# Mutating a minibinder against ribosomal protein eS4

The surface covered by this binder combined a run of β-strands with neighbouring proline-rich loops, mixing hydrophobic side chains with basic ones. It belongs to the small ribosomal subunit protein eS4 of *Thermoplasma volcanium*.

Target sequence: MINKTKRLMVPRTVKIPRKTYFWGPTPLPGRHKADHSVTLLTIIRDYLRLSDKEREATRILANGLVKVDGKVVKERKFGVGFMDVIEISGESYRVVYNNQGALVLVSESKDRANMKPLQVKNKVIAPGNKIQLGFHDGRVMVTEDRSISVGDVVIASLPDMKITEIIKMQPGNKAFITGGSHVGETGTISKIEIKESSSANLVHFDEGFTTVKDHVFVIGSPRFTFTMPSGEVYP

Starting minibinder, 75 residues: PSFEEIFEEFKRYIVEARNGELFEVLGYVFLVGYDDDYWKLHLMDENNWGYMVARTKESKEELAERAREFLRELQ

All structures and binding outcomes here were predicted, not measured.

In the starting model, the binder's fourth strand paired with the target, N48 and G50 making backbone hydrogen bonds to target V142 and V140. Between them, binder W49 lay among target F135, R139, M141, M161 and I163. A script chose the mutations, and each candidate was built on and compared with the incumbent, the best design up to that point.

## Y13E/R18L/L43I/L74V

The predicted binding verdict on Y13E/R18L/L43I/L74V was little change. The binder shifted, with E13 in its first helix forming a salt bridge to target R7 and loop residue L18 meeting target M1 and K4. Shortening L74 in the second helix traded target Y21 for P25, and I43 in the third strand also left Y21. Gains and losses may have cancelled, and the starting design remained the incumbent.

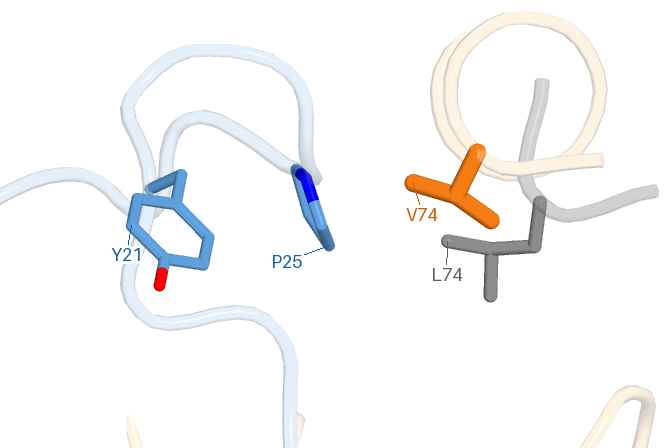
Binder L74V, with the old side chain in gray, the new one in orange, and target Y21 and P25 in blue. In every panel, a dashed line is a polar contact in that particular model; only those that persist from model to model count as bonds in the text.

## V29I/H42I

Our model suggested that V29I/H42I hindered recognition of the target. In the binder's second strand, I29 only grazed target P11, P17 and R18, where valine had had no regular partner. In the third strand, I42 rested against target V140 as histidine had. The pose moved, but these contacts did not explain the loss. Both mutations were dropped.

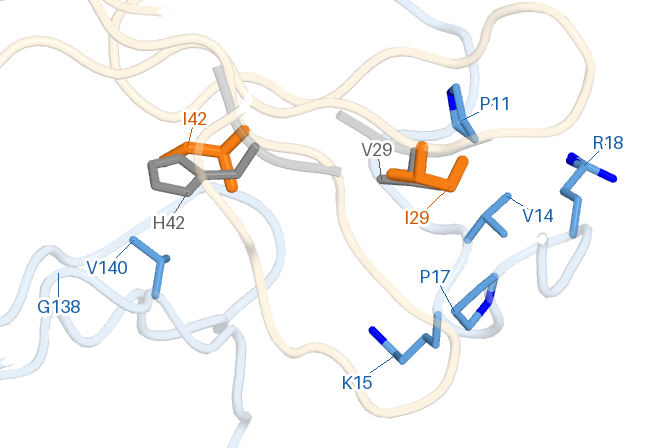
Binder V29I/H42I, shown with target P11, P17, R18 and V140.

## D35Y/D37G/H42F/L71F

The D35Y/D37G/H42F/L71F variant was predicted to engage the target more strongly than the incumbent did. In the second strand, D35 had scarcely reached target N122, whereas tyrosine covered target N122, V124 and V140 and hydrogen-bonded to Q132. Binder F42 retained the contact with target V140, while positions 37, in a loop, and 71, in the second helix, stayed off the interface. Aromatic rings plausibly suited this valine-bearing surface, although no single mutation could be credited. All four were carried forward.

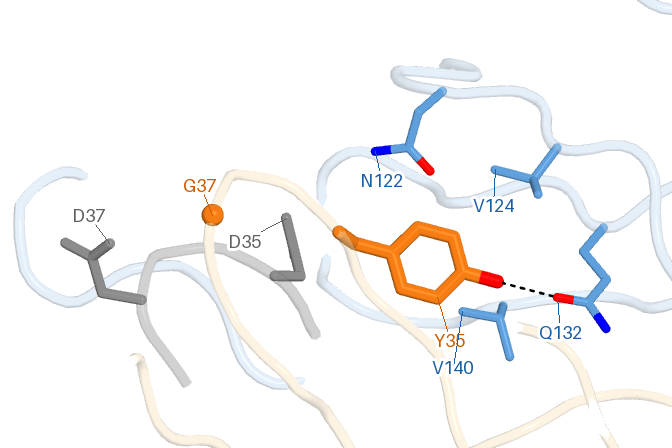
Binder D35Y/D37G, shown with target N122, V124, Q132 and V140.

## L31T

For L31T, the computed verdict was improved binding. Leucine in the second strand had simply leaned against target Q132, while threonine hydrogen-bonded to it. A small hydroxyl-bearing residue probably made a better partner for the glutamine amide. The binder also resettled, gaining a backbone hydrogen bond from V32 to target Q132 in place of one from G20, and bringing E21 against target P127. This candidate became the incumbent.

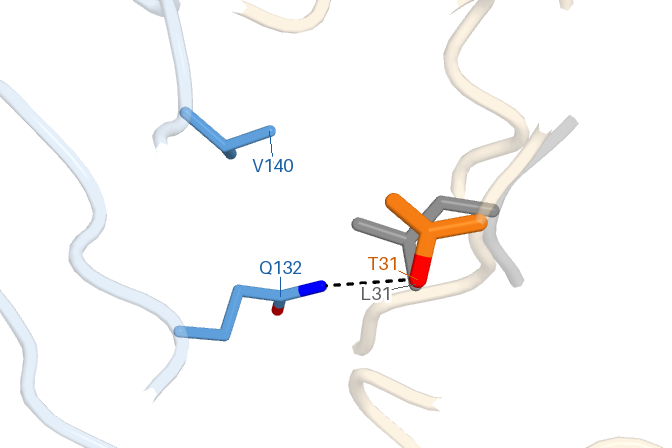
Binder L31T, shown with target Q132 and V140.

## R18M/L26F

The model indicated that R18M/L26F enhanced recognition. Both positions lay in binder loops. M18 sat against target P127 as arginine had, and F26 settled onto target V10, where leucine had only brushed L8, V10 and I16. Removing a positive charge near a basic target could have helped, as could the broader hydrophobic ring, but this candidate did not separate the two. Both were kept.

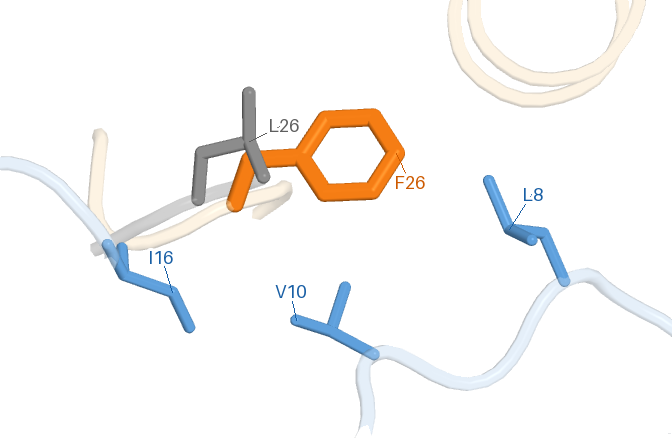
Binder L26F, shown with target L8, V10 and I16.

## F26I/L74W

The F26I/L74W variant engaged the target less strongly than the incumbent in the prediction. Binder I26 contacted target I16 as well as V10, and the bulky W74 in the second helix met target Y21 instead of P25. Both side chains found partners in the shifted pose, so the contacts gave no clear cause. The pair was discarded.

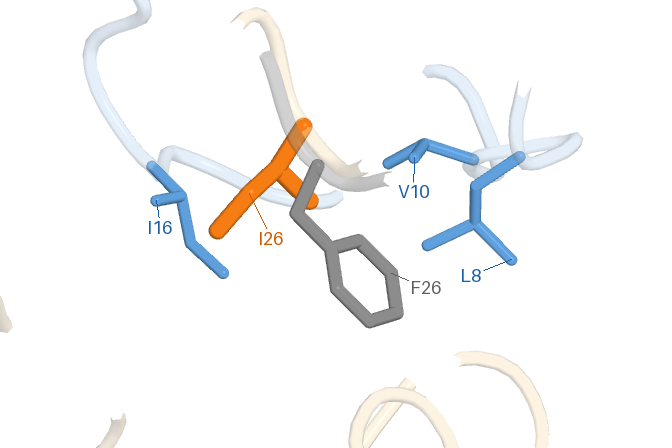
Binder F26I, shown with target L8, V10 and I16.

## Y13E/V32T

With Y13E/V32T, predicted binding held steady. E13 in the first helix just reached target N3, where tyrosine had made no lasting contact. T32 preserved the second strand's hydrogen bond to target Q132, as expected for a bond made by the backbone. Elsewhere, binder E9 gained a salt bridge to target R7 while binder T31 lost its bond to Q132, perhaps an even exchange. The incumbent stayed.

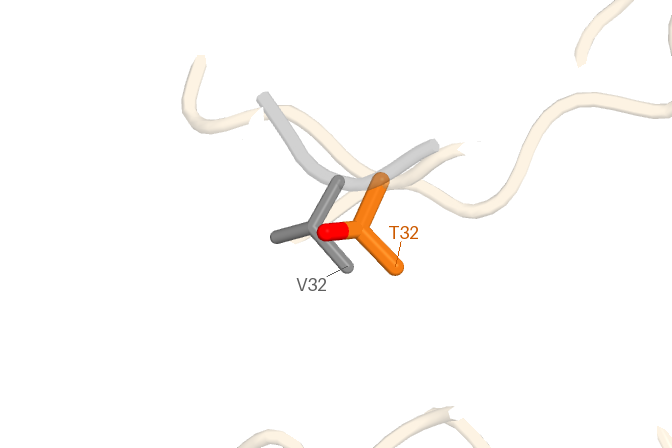
Binder V32T, with no target residue near enough to be drawn.

## G27L/V32Y

Our model suggested that G27L/V32Y severely hindered recognition. The binder adopted a different pose altogether. Its loop residue G27 had lain lightly against target I16 and P17, but L27 paired with the backbone of target R7 and L8 and contacted F22 and W23. Binder Y32 abandoned target Q132 for the backbone of N3. One or both larger side chains may not have fitted the earlier arrangement, and neither was retained.

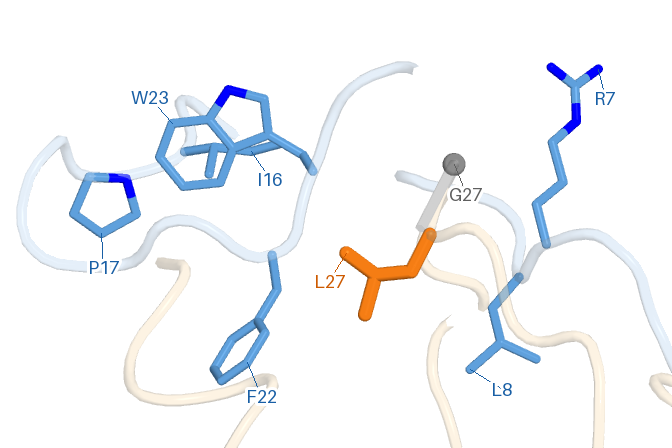
Binder G27L, shown with target R7, L8, I16, P17, F22 and W23.

## W49E/G50A

The W49E/G50A variant was predicted to engage the target far less strongly than the incumbent did. In the fourth strand, W49 had occupied a largely hydrophobic site around target L118, F135, M141, M161 and I163, and G50 had paired with target V140. The mutant could not be placed reliably, leaving no new contacts to interpret. Losing the indole or crowding the strand pairing were both plausible causes. The candidate was rejected.

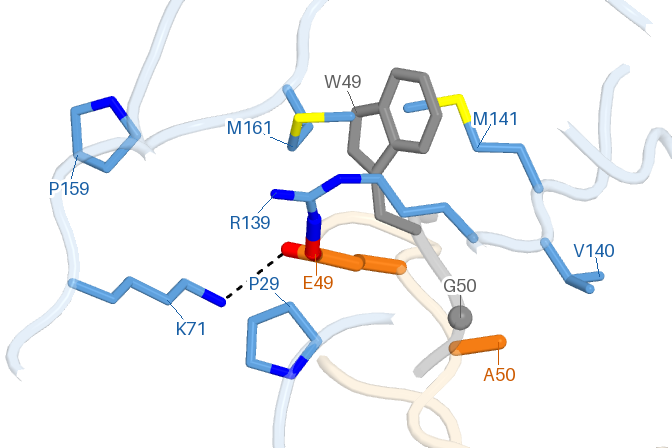
Binder W49E/G50A, shown with target R139, V140, M141 and M161.

## Y35F

The modelled verdict on Y35F was essentially unchanged binding. Without its hydroxyl, this second-strand ring lost the hydrogen bond to target Q132 and the contact with G134, but still covered N122 and V140 as the pose adjusted. The hydroxyl therefore appeared dispensable. With nothing gained, the incumbent kept its tyrosine.

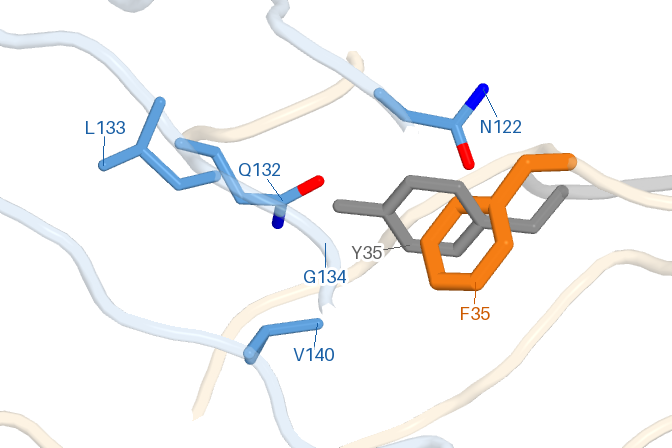
Binder Y35F, shown with target N122, Q132, G134 and V140.

## F42W

According to the model, F42W had little effect on recognition. Tryptophan maintained the third strand's contact with target V140 and added a hydrogen bond to the backbone of G138, which phenylalanine could not donate. However, binder Y35 slipped off target G134 and V140, so the larger ring may have gained at its neighbour's expense. The mutation was not adopted.

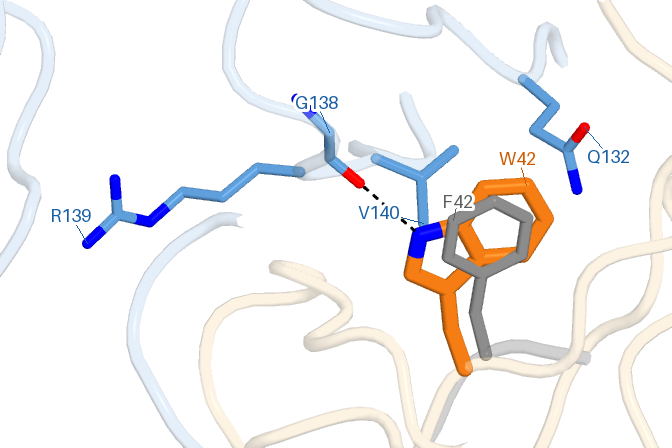
Binder F42W, shown with target Q132, G138, R139 and V140.

## F26L/Y35F/N48G/M52L

The F26L/Y35F/N48G/M52L variant was computed to engage the target much more weakly than the incumbent. Light contacts along the fourth strand became firmer, with G48 bonding to the backbone of target V142 and L52 lying against target R31. Meanwhile, binder L26 left target V10, F35 lost its bond to target Q132, and M18, E21 and L22 came away from target P127 and K130. Releasing that flank may have outweighed the gains, though no one mutation could be blamed. The incumbent stood.

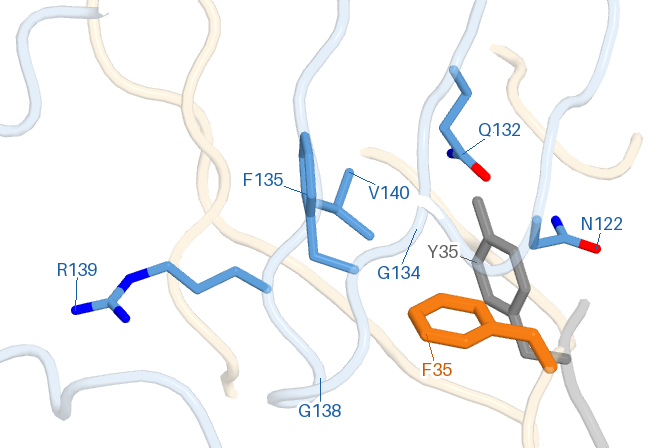
Binder Y35F, shown with target N122, G134, G138 and V140.

## E16N/F26L

The predicted verdict on E16N/F26L was steady binding. Position 16 in the first helix had no consistent partner before or after. Loop residue 26 moved from target V10 to R12 and Y21, and binder I6 and Y13 picked up contacts near the target's N-terminus. That region seemed to accept several arrangements about equally. Neither mutation was carried forward.

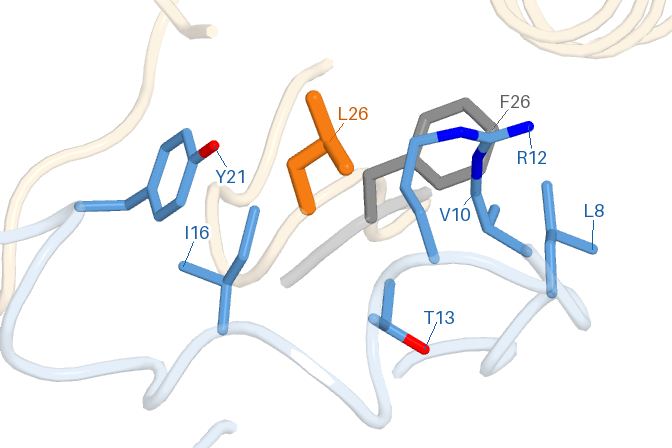
Binder F26L, shown with target V10, R12 and Y21.

## W49E

Our model suggested that W49E alone greatly hindered recognition. Glutamate still lay against target R139 and M161, but gave up L118, F135, M141 and I163, along with the hydrogen bond to the M161 backbone. It formed no salt bridge in return, so the fourth strand had probably exchanged good burial for an uncompensated charge. The large predicted loss thus did not require G50A. Tryptophan was retained.

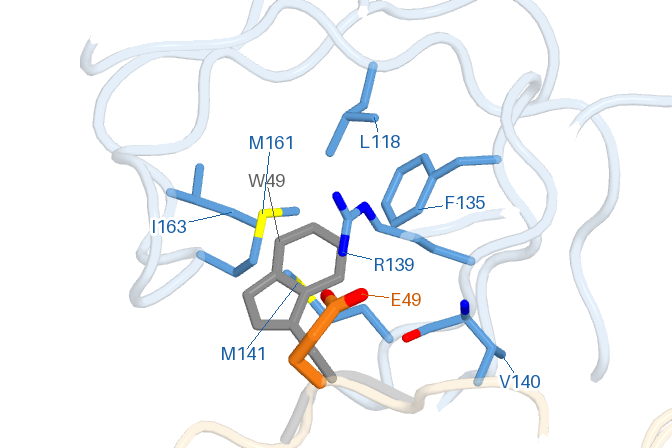
Binder W49E, shown with target L118, F135, R139, M141, M161 and I163.

## G20P/Y35D

The G20P/Y35D variant was expected to engage the target about as strongly as the incumbent did. In the first strand, proline fitted against target V124, I125, A126 and Q132, where glycine had made only glancing contacts. Binder D35 surrendered the tyrosine's interactions and merely skimmed target N122. The proline ring may have compensated for the missing aromatic, but neither change was tested alone. The incumbent was unchanged.

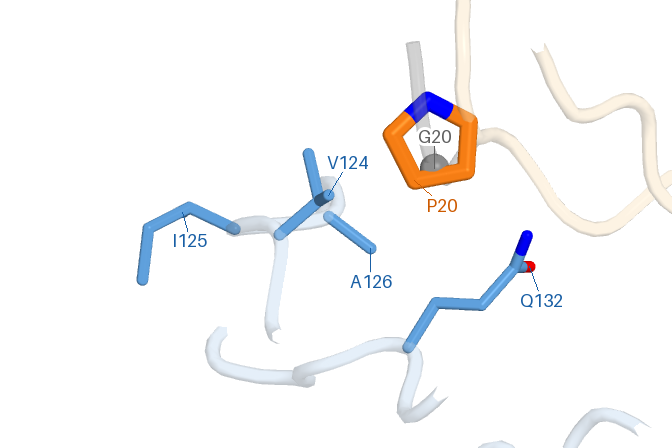
Binder G20P, shown with target V124, I125, A126 and Q132.

## E9F/F26L/Y28W/Q75I

For E9F/F26L/Y28W/Q75I, the computed verdict was no real change. Previously unengaged binder positions found partners: F9 in the first helix brushed target M9 and P11, W28 in the second strand met target R18, and terminal I75 reached target I16. Binder L26 added target V14 and I16 to V10. This extra hydrophobic contact may have been offset as binder L22 and L74 left target K130 and P25. The mutations were set aside.

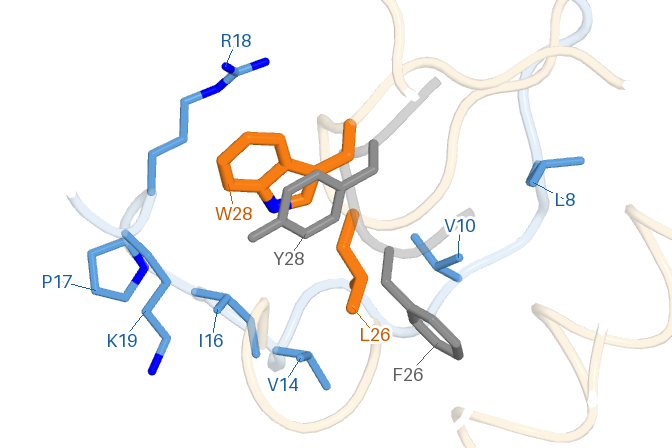
Binder F26L/Y28W, shown with target V10, V14, I16 and R18.

## W49D

The model suggested that W49D left recognition about the same. Aspartate lost most of the tryptophan's hydrophobic contacts, staying against target M161, but formed salt bridges with target R31 and R139. Glutamate had made neither. The shorter side chain may have held its carboxylate where the arginines could compensate for the lost burial. It offered no predicted advantage, and the incumbent remained.

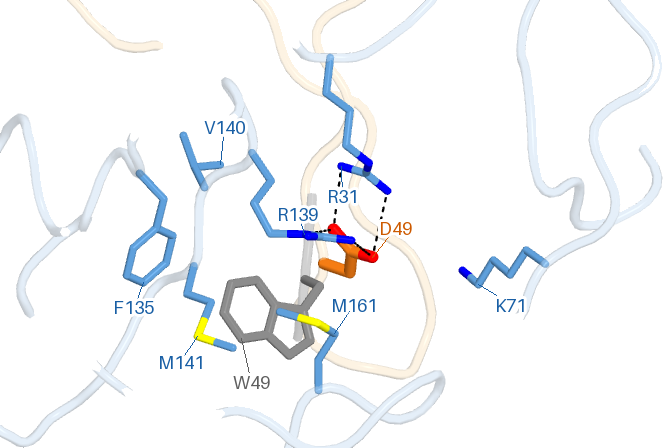
Binder W49D, shown with target R31, R139, M141 and M161.

## The final design

The best design overall was the one reached with R18M/L26F, carrying R18M/L26F/L31T/D35Y/D37G/H42F/L71F in all. Its predicted binding was far better than that of the starting design, and its interface was modelled with confidence.

Final sequence: PSFEEIFEEFKRYIVEAMNGELFEVFGYVFTVGYYDGYWKLFLMDENNWGYMVARTKESKEELAERAREFFRELQ

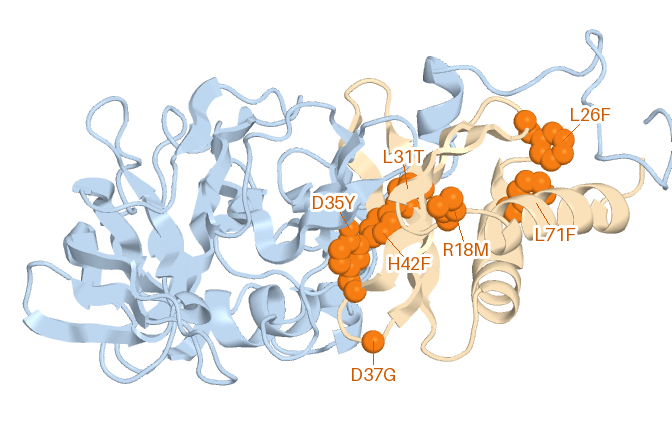
The whole final complex, with the target in pale blue, the binder in pale orange, and side chains that differ from the start as orange spheres.

## What this target wants from a binder

The predictions favored a binder strand paired with target V140 through G50, with W49 beside it filling the site around target F135, M141 and M161. Aspartate at binder position 49 was a comparable alternative, apparently through salt bridges, whereas glutamate was the residue to avoid.

At target Q132, they favored threonine over leucine at binder position 31, the only gain traced to a single mutation, along with a backbone hydrogen bond from position 32. Aromatic residues at binder positions 35 and 42 covered target V140. They arrived as part of a group, and the exact ring mattered little; even aspartate at 35 was tolerated alongside proline at 20.

On the flanks, the preferred design held M18, E21 and L22 against target P127 and K130, and a hydrophobic residue at position 26, where leucine could sometimes replace phenylalanine. The predictions argued against enlarging binder positions 27 and 32 together, and against the combinations V29I/H42I, F26I/L74W and F26L/Y35F/N48G/M52L. Further contacts with the target's N-terminal segment came readily, but were a poor guide to predicted binding.